# A nanobody for a cysteine-rich CPCC domain-containing protein

Our target is the cysteine-rich CPCC domain-containing protein from Tenericutes bacterium ADurb.BinA124.

Target sequence: MEEQRIKDGMKECMVCHNFTLPKKSKFEICEICKWQNDEVAHDNPDEPSGGPNEMSLNEARKAWREGRPIK

Starting nanobody, numbered sequentially along the chain: QVQLQESGGGLVEAGGSLRLSCLGSGLVSSLIWMGWFRQAPGKEREFVASILTRNNTTNYADSVKGRFTISRDNAKNTVYLQMSSLKPEDTAVYYCAGVESFLDWVWGQGTQVTVSS

A model of the two together, with the target as the first chain:
């Protein structure tokens, strides 16, 4: 399981790796890539979680690396 | 509306350096993220480097860390990619990109970088 890092009081978005989330947030949307933080998606990164994101974590990471929108 | 235009591409020998520029025009204050992507022939487009506009925090692809530096000149609405220790595998079309609120991507036209051995 990959841990979200904390830097300068902000939590890492697990898609774009910018520190855009409040430290205690579990469900905030990353202002940059628009991925919504979701522990279920992080725990099962190859499967859509059934939550707010249509993509799995790894699908979203590939989209971001290629400059495509995240859903 | 925002437009982005790259410049500075060209032919360079391996081990050499090149600086790319990305000039923004229009409503550049709407961009919250700016970055560089590249695409080599027959390959998927890939992230290279980025900078957050609010605090200039940078990120780099592992393949370019320590060799490339992204920076921003806010007074000139320009983002730079300083490329050093260039390798033939860095050969690609380099695209400047930006993100506005709510997933609006803005793209430049691309500039060719060719690294000869």
């Amino acid at each position: 399981m990959e841990e979200q890092r904390i830097k300068d009081g902000m939590k890492e978005c697990m898609v774009c790796h910018n520190f855009t989330l409040p430290k205690k947030s579990k469900f905030e949307i990353c202002e940059i890539c628009k991925w919504q933080n979701d522990e279920v998606a992080h725990d099962n990164p190859d499967e859509p979680s059934g939550g707010p994101n249509e993509m799995s974590l790894n699908e979203a990471r590939k989209a971001w690396r290629e400059g495509r929108p995240i859903k | 509306q925002v437009q982005l235009q790259e410049s500075g591409g060209g032919l360079v020998e391996a081990g050499g350096s090149l600086r790319l520029s990305c000039l923004g025009s229009g409503l550049v204050s709407s961009l919250i993220w700016m970055g560089w992507f590249r695409q080599a022939p027959g390959k998927e487009r890939e992230f290279v480097a980025s900078i957050l506009t609010r605090n200039n925090t940078t990120n780099y692809a592992d393949s370019v860390k320590g060799r490339f530096t992204i920076s921003r000149d806010n007074a000139k609405n320009t983002v730079y990619l300083q490329m050093s220790s260039l390798k033939p595998e860095d050969t690609a079309v380099y695209y400047c990109a930006g993100v506005e609120s709510f997933l609006d991507w803005v793209w430049g036209q691309g500039t060719q970088v060719t690294v000869s051995s």

Nothing here has been measured in the lab; the structures and the effects on binding are all computed predictions.

## 1. Binder positions 102 and 103

We begin in the binder's CDR3 loop, with leucine in place of Phe102 and glycine in place of Leu103. Predicted binding is essentially unchanged. The starting design has no reliable placement on the target, and both new residues only graze target Lys34. We keep the start as the parent sequence, which changes only when a variant improves on it.

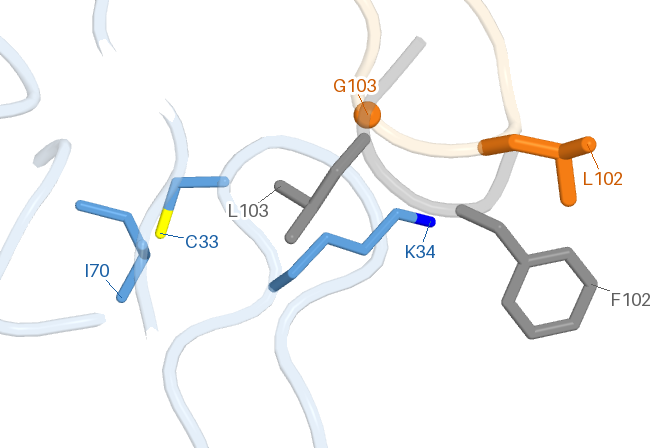
Leucine in place of Phe102 and glycine in place of Leu103, with old side chains gray, new ones orange, and target Cys33, Lys34 and Ile70 blue. In every panel, a dashed line is a polar contact in that particular model; the description keeps to bonds found in a majority of the models.

## 2. Binder position 33

Phenylalanine in place of Trp33, in CDR1, is predicted to weaken binding. The ring system is smaller, but neither version docks convincingly, so contacts cannot explain the loss.

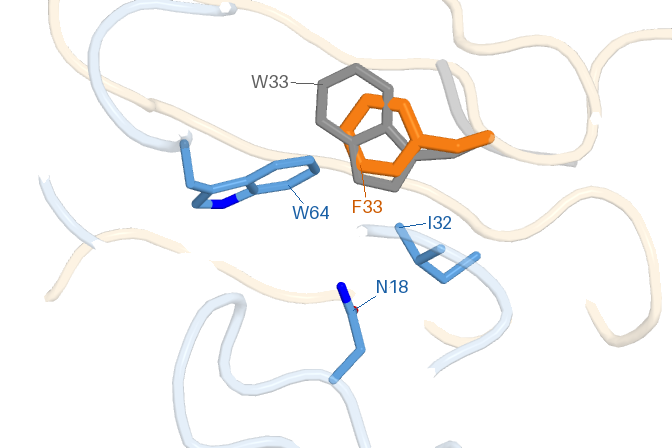
Phenylalanine in place of Trp33, with target Asn18, Ile32 and Trp64.

## 3. Binder positions 56 and 105

Now take glycine in place of Asn56, in CDR2, with arginine in place of Trp105, in CDR3. Predicted binding is improved, and this becomes the parent sequence.

We now have a credible complex to read. Arg105 lies against target Trp64 and Gly67 and hydrogen-bonds to the target backbone at Trp64 and Arg68. Gly56 makes no consistent contact, but it could help by changing the loop's shape, so we cannot divide the credit.

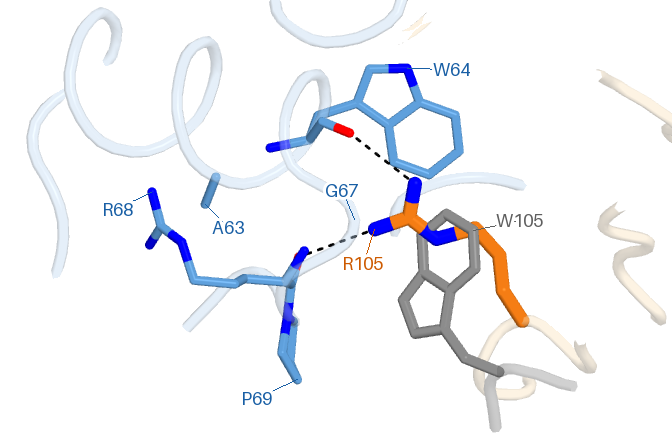
Arginine in place of Trp105, with target Trp64, Gly67 and Arg68.

## 4. Binder positions 30 and 105

Arginine in place of Ser30, in CDR1, and histidine in place of Arg105 give a predicted gain, and both carry forward.

Position 30 has no lasting contact either way. His105 gives up the backbone hydrogen bonds but still rests on target Trp64 and Gly67. In the binder's framework, Phe37 shifts from target Arg65 to Glu66, and Arg45 gains hydrogen bonds to the target backbone at Glu66 and Gly67. That resettling may explain the gain, though neither substitution is tested alone.

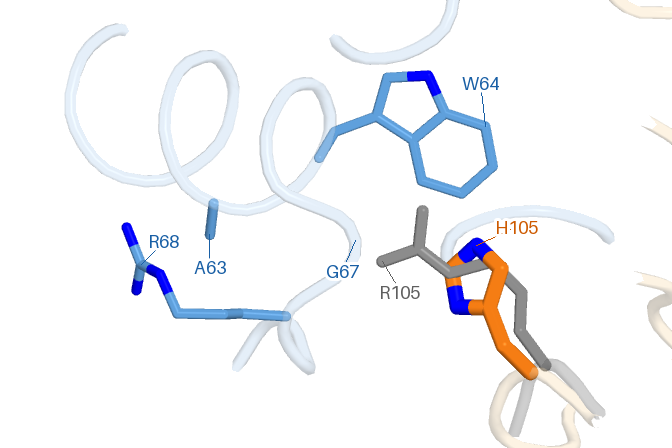
Histidine in place of Arg105, with target Trp64, Gly67 and Arg68.

## 5. Binder position 52

With asparagine in place of Leu52, in CDR2, predicted binding is sharply reduced. The leucine only brushes target Asn18 and Ile32, yet the variant has no dependable placement. Perhaps a polar amide is a poor neighbour for that isoleucine.

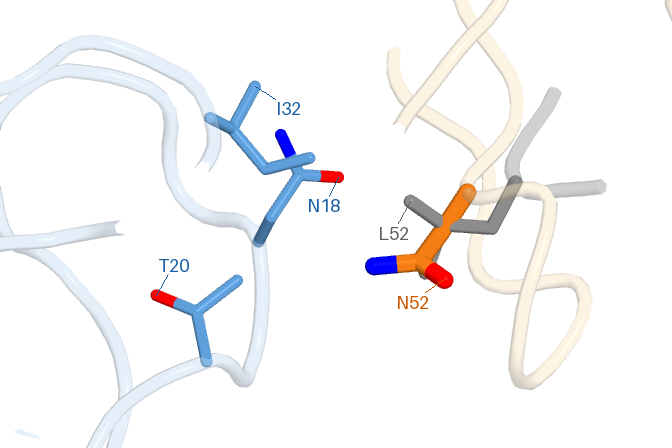
Asparagine in place of Leu52, with target Asn18, Thr20 and Ile32.

## 6. Binder positions 103 and 104

In CDR3, lysine in place of Leu103 with threonine in place of Asp104 is predicted to weaken binding. Asp104 forms a salt bridge with target Lys34, which neutral threonine hardly touches. Position 103 goes from grazing that lysine to hydrogen-bonding with it through the binder's backbone, while binder Phe102 loses contact with target Cys30. The new bond apparently cannot make up for these losses.

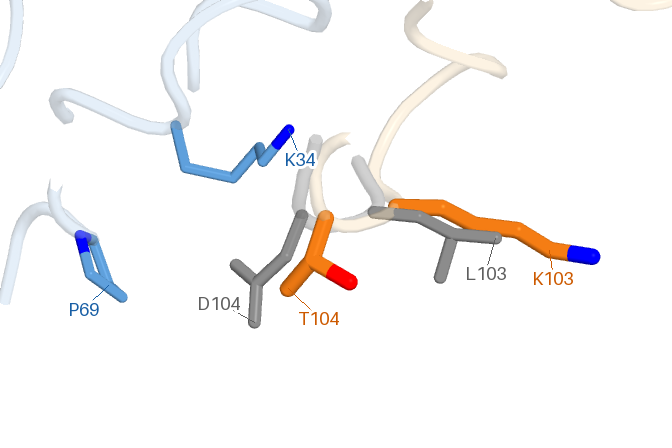
Lysine in place of Leu103 and threonine in place of Asp104, with target Lys34 and Pro69.

## 7. Binder positions 33 and 102

Threonine in place of Trp33 and asparagine in place of Phe102 bring a large predicted loss. In the parent sequence, Trp33 sits against target Ile32 and Trp64, while Phe102 covers target Ile29, Cys30 and Glu31. With small polar groups at both positions, no reliable complex emerges. Lost aromatic packing is a likely cause, at either site or both.

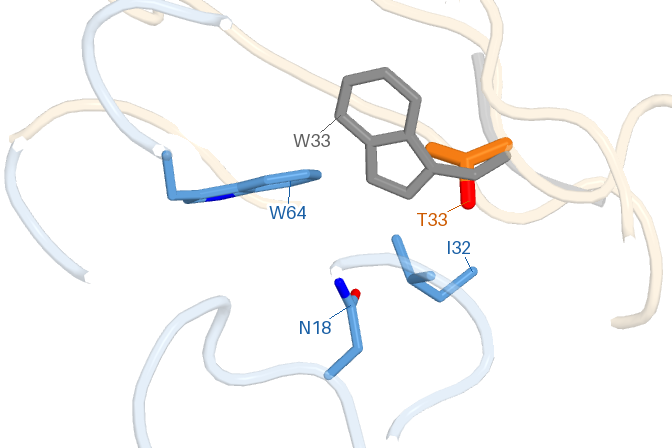
Threonine in place of Trp33, overlaid on the parent sequence's pose, with target Asn18, Ile32 and Trp64.

## 8. Binder positions 52 and 102

Here we pair asparagine in place of Leu52 with leucine in place of Phe102. Predicted binding is greatly reduced. The ring that covered target Ile29 through Glu31 is gone, and the docking becomes uncertain. But Asn52 already does that alone, so we learn little about Leu102.

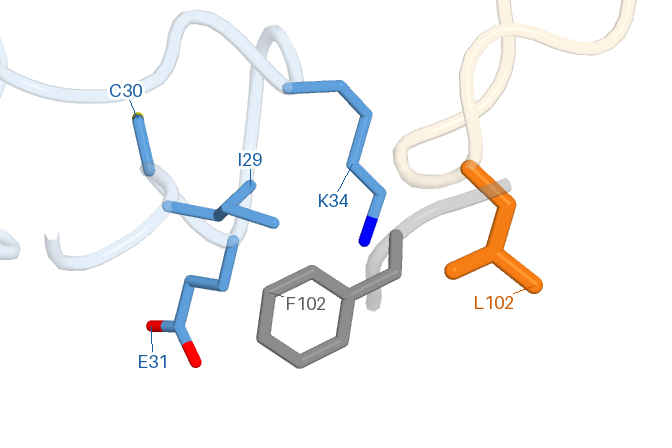
Leucine in place of Phe102, with target Ile29, Cys30 and Glu31.

## 9. Binder position 59

Isoleucine in place of Asn59, in CDR2, is predicted to weaken binding severely. Asn59 hydrogen-bonds to target Asn18, which a hydrocarbon side chain cannot do. The variant finds no convincing position, suggesting that this bond helps anchor the loop.

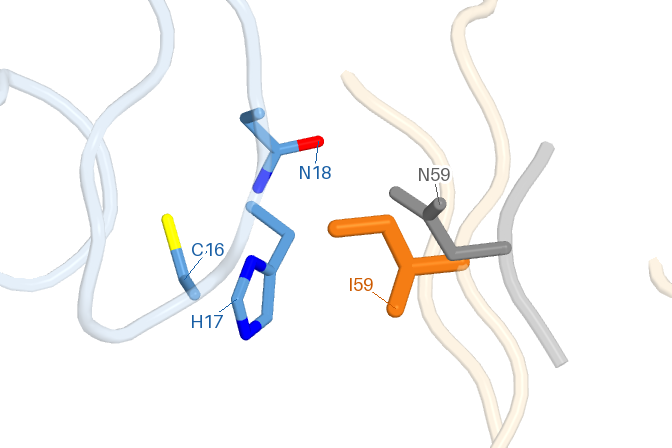
Isoleucine in place of Asn59, with target Cys16, His17 and Asn18.

## 10. Binder positions 101 and 102

With asparagine in place of Ser101 and leucine in place of Phe102, we see a large predicted loss. Serine's hydrogen bond to target Glu31 gives way to a glancing contact. Leu102 keeps the backbone-to-backbone bond with that glutamate but loses the ring's packing on target Ile29 through Glu31. Either loss could matter.

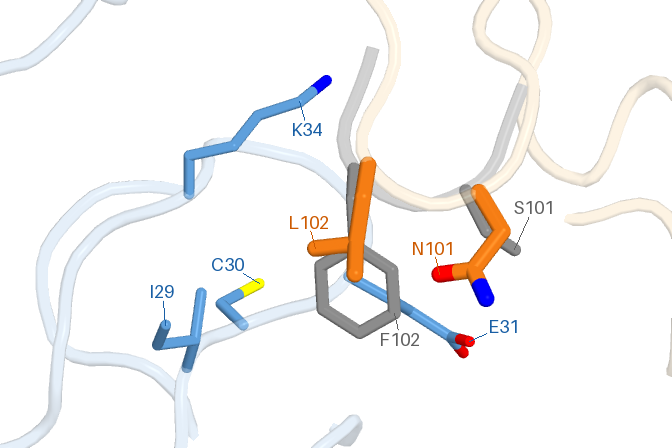
Asparagine in place of Ser101 and leucine in place of Phe102, with target Ile29, Cys30 and Glu31.

## 11. Binder position 57

Glutamine in place of Thr57, in CDR2, is predicted to strengthen binding, and it joins the parent sequence.

Threonine only skims target Lys7. Glutamine hydrogen-bonds to the backbone of target His17 and Phe19 and leans on that phenylalanine, so its extra length seems to bring an amide within reach of the main chain. Meanwhile, binder Leu52 settles against target Ile32, and binder Phe102 loses its contact with target Cys30.

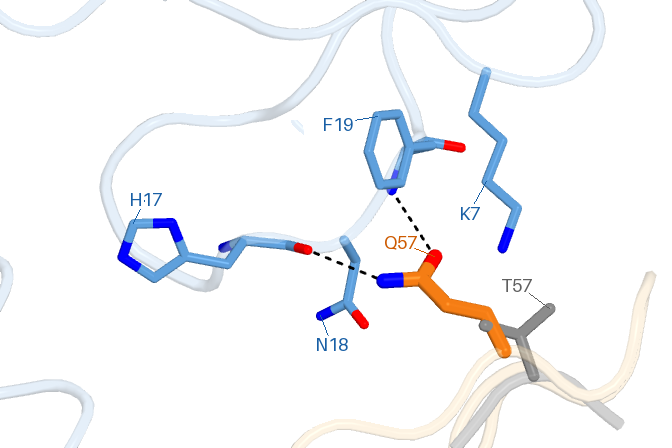
Glutamine in place of Thr57, with target Lys7, His17 and Phe19.

## 12. Binder position 104

Consider glutamate in place of Asp104. Predicted binding is sharply reduced. The charge is the same, yet the salt bridge to target Lys34 disappears. Binder Arg45, Gln57 and Ser101 also lose hydrogen bonds, although binder Arg54 gains a salt bridge with target Glu31. An extra methylene appears enough to spoil the fit.

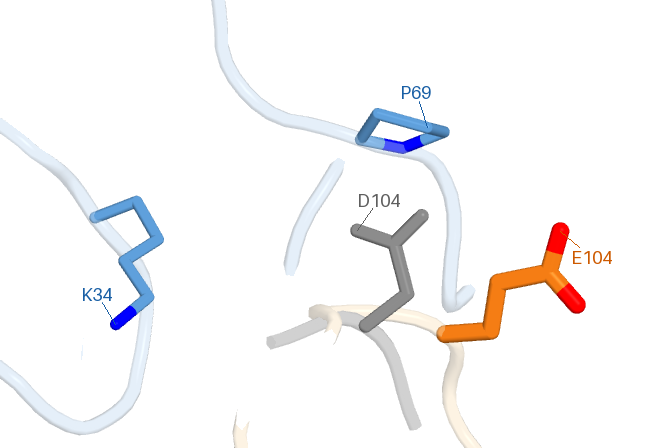
Glutamate in place of Asp104, with target Lys34 and Pro69.

## 13. Binder positions 52 and 103

Glutamate in place of Leu52 and proline in place of Leu103 produce a heavy predicted loss. Leu52 had nestled against target Asn18 and Ile32, with Leu103 lightly touching target Ile32 and Lys34. Now the binder cannot be placed reliably. A charge beside a hydrophobic residue could be responsible, as could proline's constraint on CDR3.

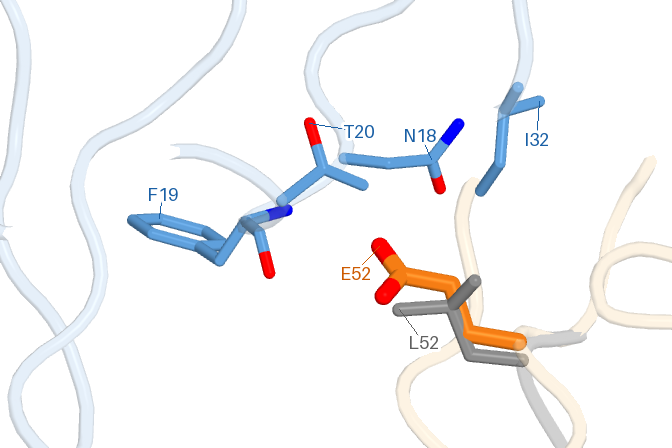
Glutamate in place of Leu52, overlaid on the parent sequence's pose, with target Asn18, Phe19 and Ile32.

## 14. Binder positions 57 and 102

Asparagine in place of Gln57, together with glycine in place of Phe102, is predicted to weaken binding greatly. The shorter amide loses the bonds to target His17 and Phe19 and merely grazes Lys7. Glycine keeps the backbone bond to target Glu31 but has no side chain to cover it or Ile29. Binder Arg54 gains a salt bridge to that glutamate, which apparently cannot compensate.

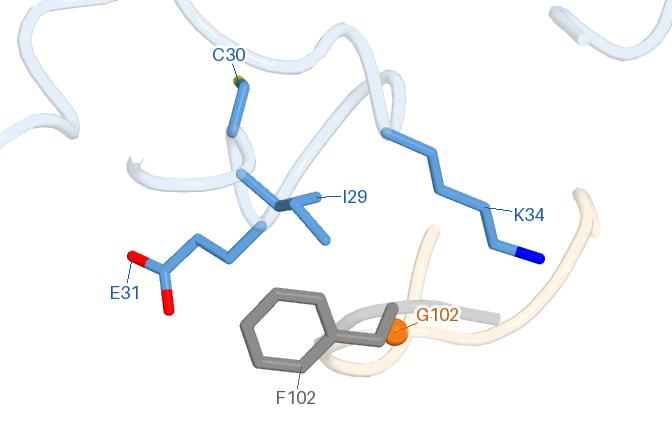
Glycine in place of Phe102, with target Ile29, Cys30 and Glu31.

## 15. Binder positions 52 and 101

With isoleucine in place of Leu52 and tyrosine in place of Ser101, predicted binding is much reduced. Ile52 keeps contact with target Asn18 but loses Ile32, and Tyr101 presses on target Glu31 without serine's hydrogen bond. Binder Arg54 pairs with that glutamate, but binder Asp104 loses its salt bridge and Gln57 its bond to target His17. The altered shapes may shift both loops.

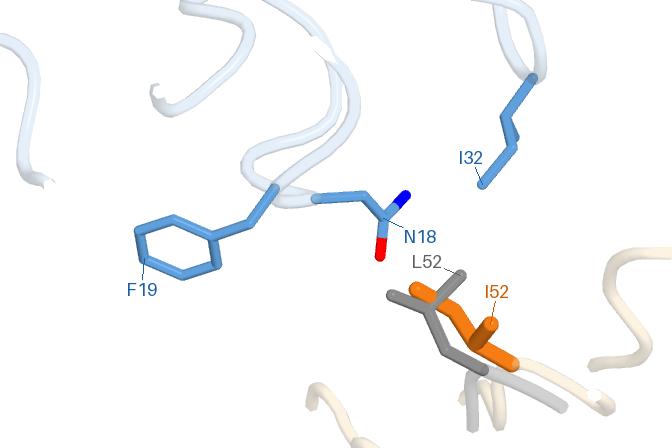
Isoleucine in place of Leu52, with target Asn18, Phe19 and Ile32.

## 16. Binder position 54

Glycine in place of Arg54, in CDR2, leaves predicted binding about unchanged, so the parent sequence stays. Both this position and binder Gln57 lose hydrogen bonds to the backbone of target Phe19, and binder Leu52 slips off target Ile32. The contacts don't explain why this costs so little.

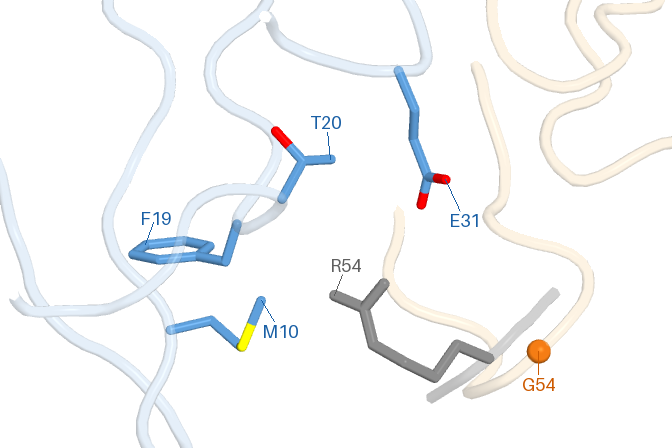
Glycine in place of Arg54, with target Met10, Phe19, Thr20 and Glu31.

## 17. Binder position 101

Aspartate in place of Ser101 gives a large predicted loss. Where a hydroxyl bonded to target Glu31, two negative charges now sit close together and probably repel. Binder His105 also loses contact with target Gly67, though the backbone of binder Leu103 gains a bond to target Lys34.

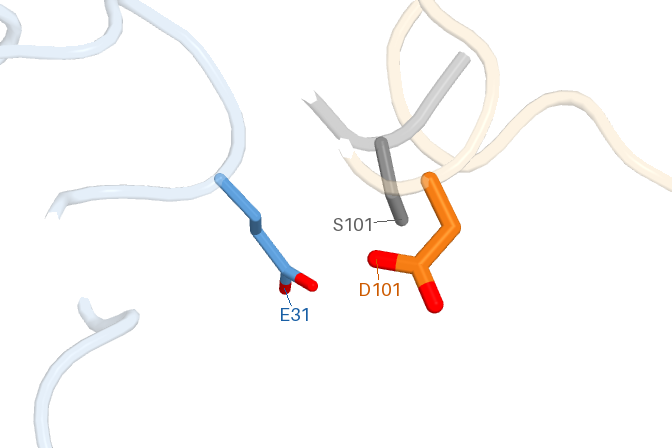
Aspartate in place of Ser101, with target Glu31.

## 18. Binder position 104

Serine in place of Asp104 is predicted to weaken binding severely. The salt bridge to target Lys34 goes, leaving a faint touch on target Gly67, and binder Gln57 loses its bond to target His17. Taken with the threonine and glutamate variants, this suggests that both charge and length matter here.

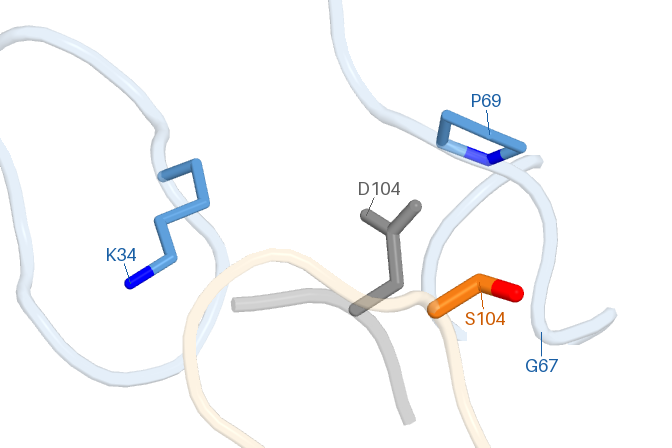
Serine in place of Asp104, with target Lys34, Gly67 and Pro69.

## What the predictions favor

The best design is variant 11: QVQLQESGGGLVEAGGSLRLSCLGSGLVSRLIWMGWFRQAPGKEREFVASILTRNGQTNYADSVKGRFTISRDNAKNTVYLQMSSLKPEDTAVYYCAGVESFLDHVWGQGTQVTVSS

It carries arginine in place of Ser30, glycine in place of Asn56, glutamine in place of Thr57 and histidine in place of Trp105. Predicted binding is greatly improved over the start, with moderate confidence in the modelled interface.

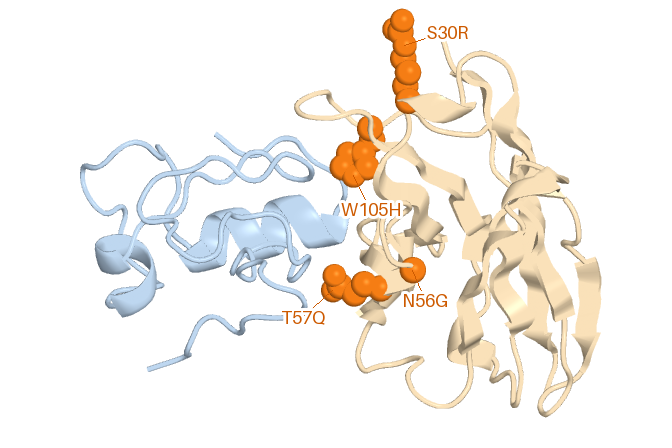
The final complex, with the target pale blue, the binder pale orange and side chains that differ from the start as orange spheres.

So what does this target want? In CDR3, the predictions favor a small hydroxyl at 101 for target Glu31 and aspartate at 104 for target Lys34. In CDR2, they favor glutamine's long amide at 57 for the backbone of target His17 and Phe19, asparagine at 59 for target Asn18, and hydrophobic leucine at 52 beside target Ile32. Single substitutions support each of these.

Less directly, they favor rings: tryptophan at 33 against target Ile32 and Trp64, phenylalanine at 102 over target Ile29 and Glu31, and histidine at 105 on target Trp64 and Gly67. The binder's framework residues Phe37, Arg45, Phe47 and Trp107 hold the target from Arg65 to Gly67, though no variant tests them.

The predictions argue against a negative charge at 101, a longer or neutral side chain at 104, a polar one at 52 and a hydrophobic one at 59. They also suggest caution about shrinking the rings at 33 and 102.